The target is a bacterial protein containing an Activator of Hsp90 ATPase homologue 1/2-like C-terminal domain, and the binder is a 113-residue nanobody (VHH).

Target sequence: MATKHIIWRLHLKSPPKHVFTLLNTAEGRERFWCEKSSETDTGILFEFPNGMKYIGKVYERATDKVFKIDYFHSSVAFELEKNAIGGTDLTLTNSRVSNDEYEQMKAGWVSVLLNLKAVADFGIDLRNHDQGKTWDQGYVDN

Starting nanobody: DVQLVESGGGLVQPGGSLRLSCAASESISSDTSMAWYRQGPGEQRELVAVILGEDDTNYADSVKGRFTISRDNAKNMVYLLMSNLRPEDTAVYYCNRLFGGPWGQGTQVTVSS

Structure prediction before any mutation:
Amino acid sequence: MATKHIIWRLHLKSPPKHVFTLLNTAEGRERFWCEKSSETDTGILFEFPNGMKYIGKVYERATDKVFKIDYFHSSVAFELEKNAIGGTDLTLTNSRVSNDEYEQMKAGWVSVLLNLKAVADFGIDLRNHDQGKTWDQGYVDN
Amino acid sequence: DVQLVESGGGLVQPGGSLRLSCAASESISSDTSMAWYRQGPGEQRELVAVILGEDDTNYADSVKGRFTISRDNAKNMVYLLMSNLRPEDTAVYYCNRLFGGPWGQGTQVTVSS
């Protein structure tokens, strides 16, 4: 099975502790990544605007540095480094992405990452929150 | 791009069953997540059922326990078995890759008392 990987970088004014909290808590993930989230015995539950639910196993949780999970049977890692202005340089690496899903996953991460920046640095939610206007139906803002 | 063609729709009475088929123009990897959507009269298209990889399924609450998504990779087919159909299941049904692609014409399901 052929797979690809995705790498993105995001430059944030928010310090690593704040960014890690957004990734590592249910309340944080709900502000930029999904509609509802929770911790379960087998991983992190994500509930998306289109009603899709997924449980991602946690592979690594290094406080303020690394957040790595199973995500739709791929692997996504967020690596946080403190930058020169006291903020965060974030690297996203999504590994084992199937060829058929690569283009959509690659674009989807851009949307998620810009939502993260909007929330972290500006306190703004860019998402439309409409169940019928979702990413899988071509809406970049949900 | 893989072309997907939906079939198997029709007129059925409440409580009835139908099996929808989604034929792919070429082999679909077992790792490709597939989904069924539907669009009722005057409604937005909504996600109904998902199969992630070979056997990890997820369903909208409105159809859970009544609908079953499955796939046959040897035949390049995805199925939606619909049981105990209700008038509110009336819609055009579409299959697609979960992470997007062009939409086909769909197949009409009408549940009429």

Numbering is sequential along each chain and follows no antibody scheme. The target site comprises a strand (Gly51 to Tyr54), helical residues (Asp100, Glu101, Gln104, Met105) and loops that include Asn50, Phe72, His73, Ser98 and much of Asp130 to Gln137. Binding has not been measured; all structures and outcomes here are computed predictions. Each step edits the parent sequence, the best design so far.

## Step 1: G100T

Relative to the parent sequence, G100T weakens the predicted interaction. Gly100 in CDR3 only grazes target Gln104, and the variant cannot be placed reliably. The loop may need glycine's small size or backbone freedom, and Gly100 stays.

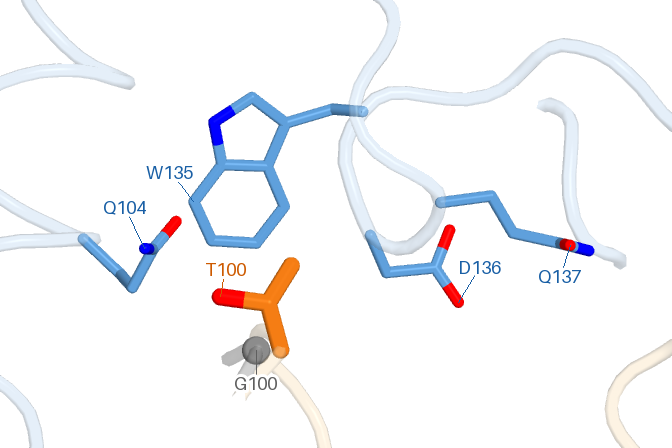
G100T overlaid on the parent pose near target Gln104, Trp135, Asp136 and Gln137, with the old side chain gray, the new one orange and target residues blue. In every panel, a dashed line is a polar contact in that particular model; the text follows the consensus of the predictions, so the two can differ.

## Step 2: D31E and F99Y

For the D31E and F99Y variant, predicted binding strength shrinks. In the parent, CDR1 Asp31 rests against target Met1, while CDR3 Phe99 lies among target Phe72, Glu101, Gln104, Met105 and Trp135. The variant's pose is uncertain. Burying a tyrosine hydroxyl could be costly, but the two effects cannot be separated, and both edits are dropped.

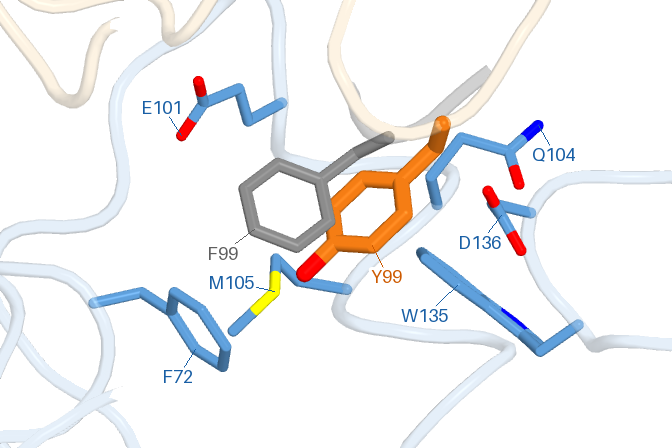
F99Y overlaid on the parent pose, with target Phe72, Glu101, Gln104, Met105 and Trp135.

## Step 3: F99V

The expected effect of F99V on affinity is detrimental. Valine is hydrophobic but probably too short to span target Phe72 and the helix as the ring does. No dependable pose emerges, and Phe99 is retained.

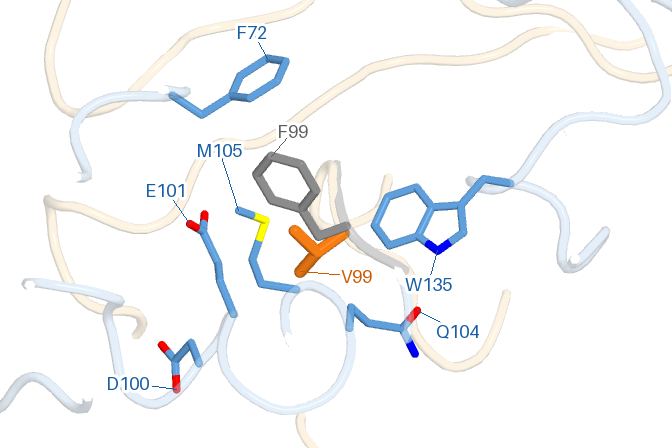
F99V overlaid on the parent pose, with target Phe72, Glu101, Gln104 and Met105.

## Step 4: S33Y

The predicted change in binding for S33Y is a decrease. Ser33 in CDR1 hydrogen-bonds to target Glu101 through both backbone and side chain. The bulkier tyrosine may disrupt that close approach, although the variant's placement is too uncertain to confirm this. Ser33 stays.

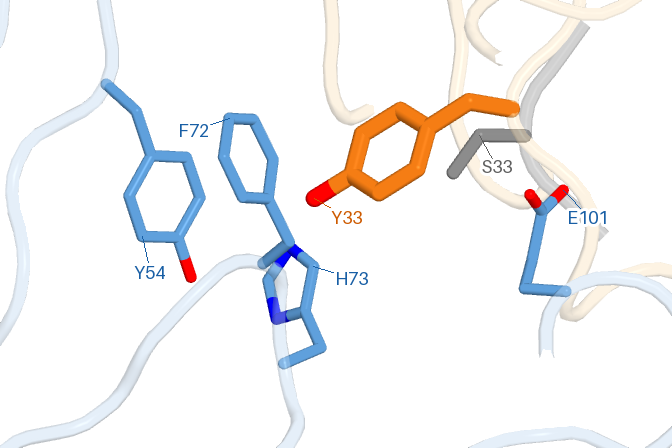
S33Y beside target Tyr54, Phe72, His73 and Glu101.

## Step 5: D31I

Relative to the parent sequence, D31I strengthens the modelled interaction and is carried forward. Binder Asp31 lies against target Met1, whereas Ile31 just brushes target Asp100. The neighbouring binder Thr32 exchanges packing against Asp100 for a backbone hydrogen bond to it, and gains a hydrogen bond and packing with target Ser98. Removing a negative charge near an acidic helix plausibly lets CDR1 settle better.

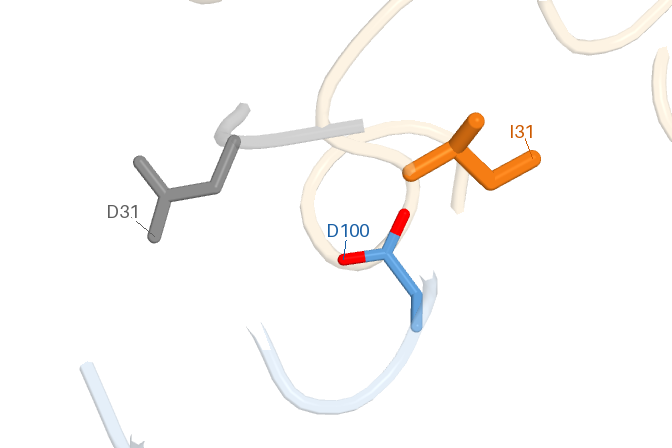
D31I near target Asp100, with the earlier binder overlaid on the new pose.

## Step 6: T32H and F99T

For the T32H and F99T variant, computed binding strength falls sharply. The pair replaces binder Thr32, which hydrogen-bonds to target Ser98 and Asp100, and the Phe99 ring that meets target Phe72 and the helix. The complex is no longer well defined. Either edit could be responsible, and neither is kept.

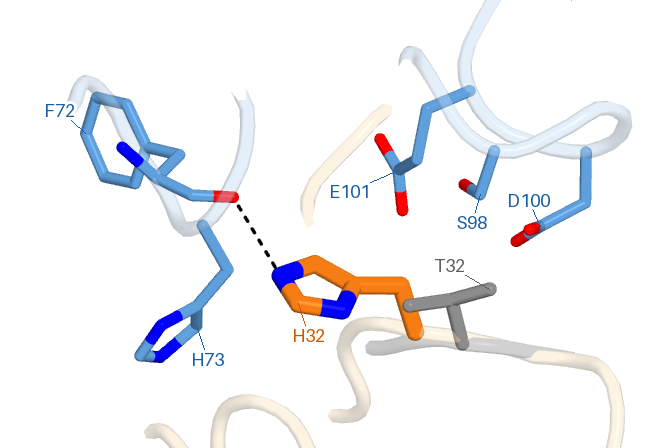
T32H with target Phe72, His73, Ser98, Asp100 and Glu101.

## Step 7: D56N

Little effect on affinity is expected from D56N. In CDR2, asparagine preserves aspartate's hydrogen bond to target His73, suggesting that this bond needs no charge. Changes elsewhere may offset each other: binder Tyr37 gains contact with target Gln137, for example, while binder Phe99 trades target Phe72 for Asp136. The parent sequence is unchanged.

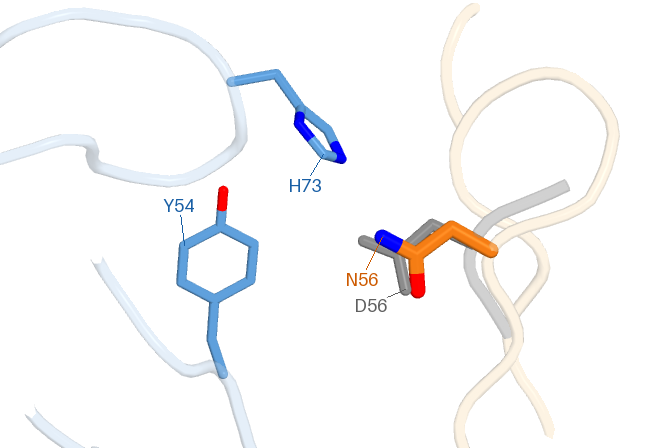
D56N beside target Tyr54 and His73.

## Step 8: D55T

Predicted binding increases with D55T, which joins the parent sequence. Neither residue at this CDR2 position touches the target consistently, and the only contact change is that binder Thr32 loses its packing with target Ser98. The contacts do not explain the gain.

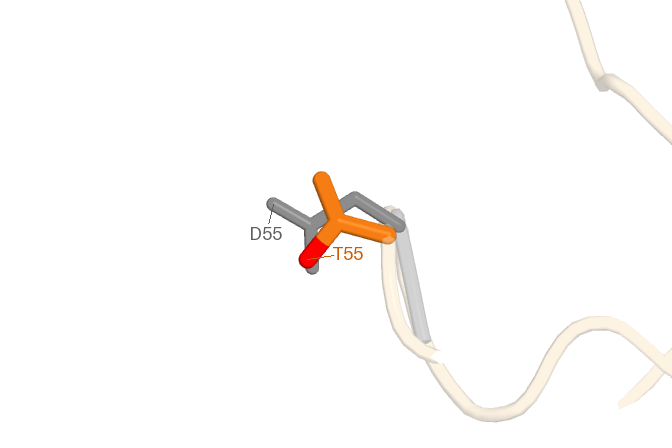
D55T, with no target residue near enough to draw.

## Step 9: D56N

Relative to the parent sequence, now carrying Thr55, D56N makes the predicted interaction weaker. Binder Asp56 hydrogen-bonds to target His73, but this time Asn56 scarcely reaches it. The difference from step 7 suggests that the adjacent residue influences how this side chain is presented. The edit is not adopted at this step.

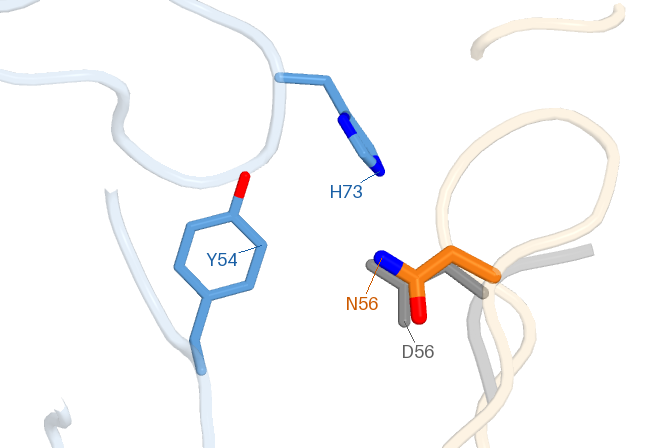
D56N with target Tyr54 and His73.

## Step 10: S29L

For the S29L variant, modelled binding strength stays about the same. Serine and leucine at this CDR1 position both make only glancing contact with target Met1, so the added hydrophobic surface seems to find little to cover. Ser29 remains.

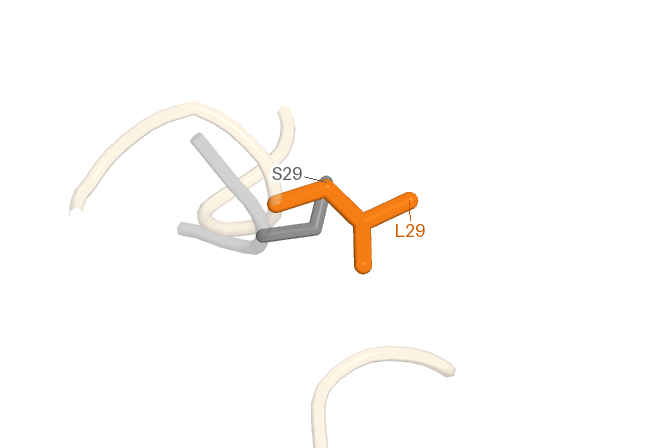
S29L, with no target residue close enough to show.

## Step 11: L52W

The expected effect of L52W on affinity is strongly detrimental. Leu52 in CDR2 fits against target Met52, Tyr54 and Phe72, while the tryptophan variant has no trustworthy pose. This patch is hydrophobic but probably lacks room for an indole ring, and Leu52 is kept.

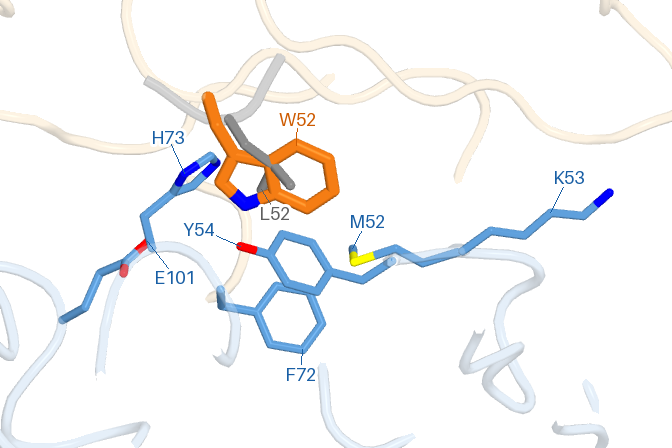
L52W among target Met52, Lys53, Tyr54, Phe72 and His73.

## Step 12: L98I

The computed change in binding for L98I is an increase, and the edit is carried forward. Leu98 in CDR3 contacts target Met52, and Ile98 reaches Phe72 as well. Nearby packing rearranges: binder Leu47 shifts from target Asn50 to Met52, while binder Leu52 and Asn58 lose contact with Met52. Since leucine and isoleucine are isomers, the benefit likely comes from shape.

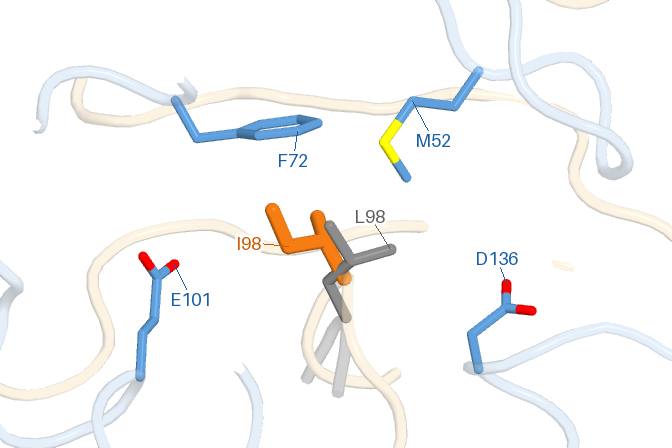
L98I with target Met52, Phe72, Glu101 and Asp136.

## Step 13: M34L and D56N

Relative to the parent sequence, M34L and D56N together strengthen the predicted interaction, and both are kept. Position 34 in CDR1 has no persistent target contact before or after. Binder Asp56 by now only skims target Tyr54 and His73, and Asn56 engages neither steadily. Binder Leu47 regains target Asn50. An indirect effect through the nanobody's own packing is possible, but M34L is untested alone and the earlier D56N variants have different parents, so neither edit can be credited.

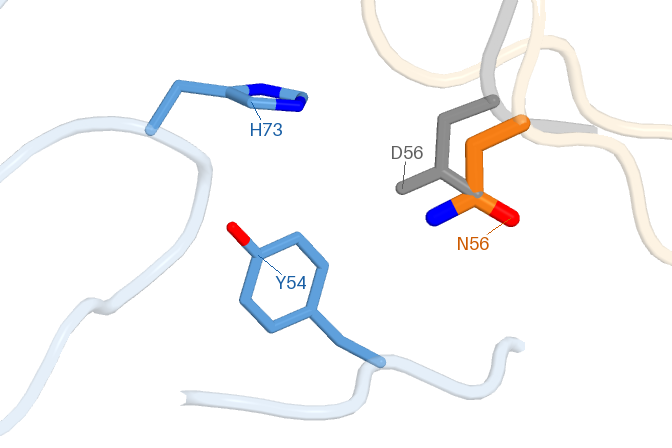
D56N near target Tyr54 and His73.

## Step 14: N58E

For the N58E variant, predicted binding strength shrinks greatly. Asn58 in CDR2 lies against target Lys53 and hydrogen-bonds to its backbone. Glu58 hardly touches that lysine despite the opposite charge, and binder Arg45, Leu47 and Val50 lose packing with target Gln137, Asn50 and Met52, respectively. The short amide appears to suit the strand's backbone better than a longer carboxylate does, and Asn58 stays.

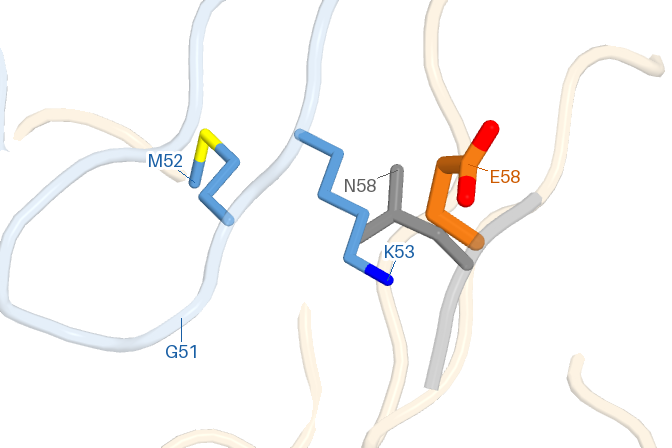
N58E beside target Gly51, Met52 and Lys53.

## Step 15: F99S

F99S is expected to be highly detrimental to affinity. Binder Phe99 contacts target Phe72, Glu101, Gln104 and Met105, of which serine retains only Gln104. Binder Ile98 gains a backbone hydrogen bond to target Trp135 but loses Phe72, and binder Arg45 loses packing with target Gln137. The new bond apparently cannot make up for the missing ring, and the edit is discarded.

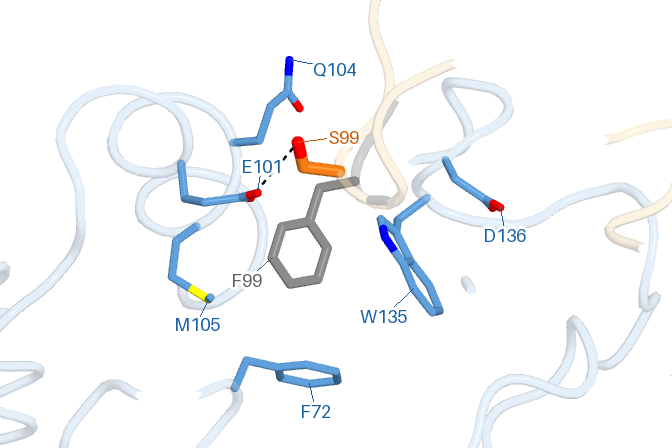
F99S among target Phe72, Glu101, Gln104, Met105 and Trp135.

## Step 16: N58Y

Predicted binding decreases with N58Y. Tyrosine lies against target Met52 and Lys53 but lacks asparagine's hydrogen bond to the Lys53 backbone. Binder Leu52 gains contact with target Met52 as Ile98 loses it, and binder Thr32 regains packing with target Ser98. As with N58E, the lost hydrogen bond is a likely cause, and Asn58 is retained.

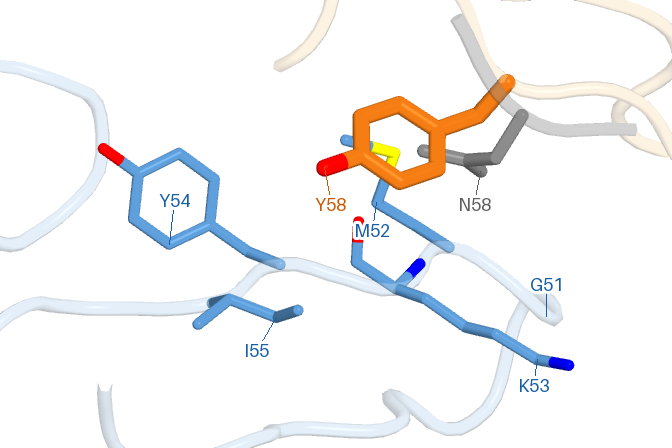
N58Y along target Gly51, Met52, Lys53, Tyr54 and Ile55.

## The final design

The best design carries D31I, M34L, D55T, D56N and L98I. It is predicted to bind far better than the starting nanobody, and its interface is modelled with confidence.

Final sequence: DVQLVESGGGLVQPGGSLRLSCAASESISSITSLAWYRQGPGEQRELVAVILGETNTNYADSVKGRFTISRDNAKNMVYLLMSNLRPEDTAVYYCNRIFGGPWGQGTQVTVSS

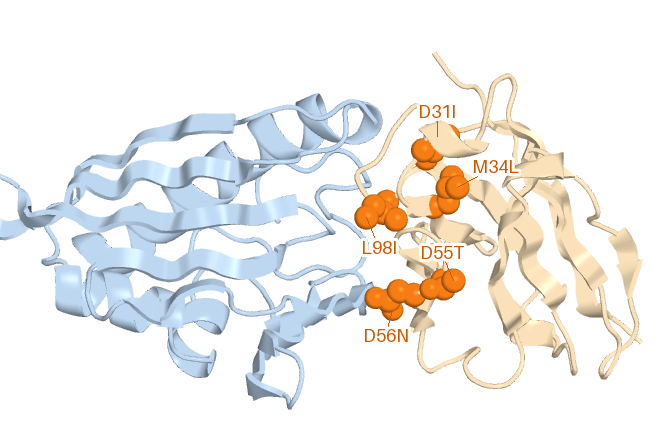
The whole final complex, with the target pale blue, the binder pale orange and side chains that differ from the start as orange spheres.

## What this target wants from a binder

The predictions favor closely fitted hydrophobic side chains over target Met52 and Phe72: isoleucine at binder position 98, leucine at 52, and phenylalanine at 99, which also reaches the target helix. Binder Leu47 and Val50 extend this surface.

Around it, they favor compact polar residues, with binder Thr32 bonding to target Ser98 and Asp100, and binder Asn58 to the backbone of target Lys53. Framework Tyr37, Gln44 and Arg45 add hydrogen bonds to the target's Asp130 to Gln137 segment, although no edit tests them. Isoleucine at binder position 31 and threonine at 55 are preferred to aspartate, but removing an acid is no general rule, since the result at 56 varies with context.

The predictions argue against large aromatics at binder positions 33, 52 and 58, glutamate at 58, smaller side chains at 99, and threonine in place of Gly100.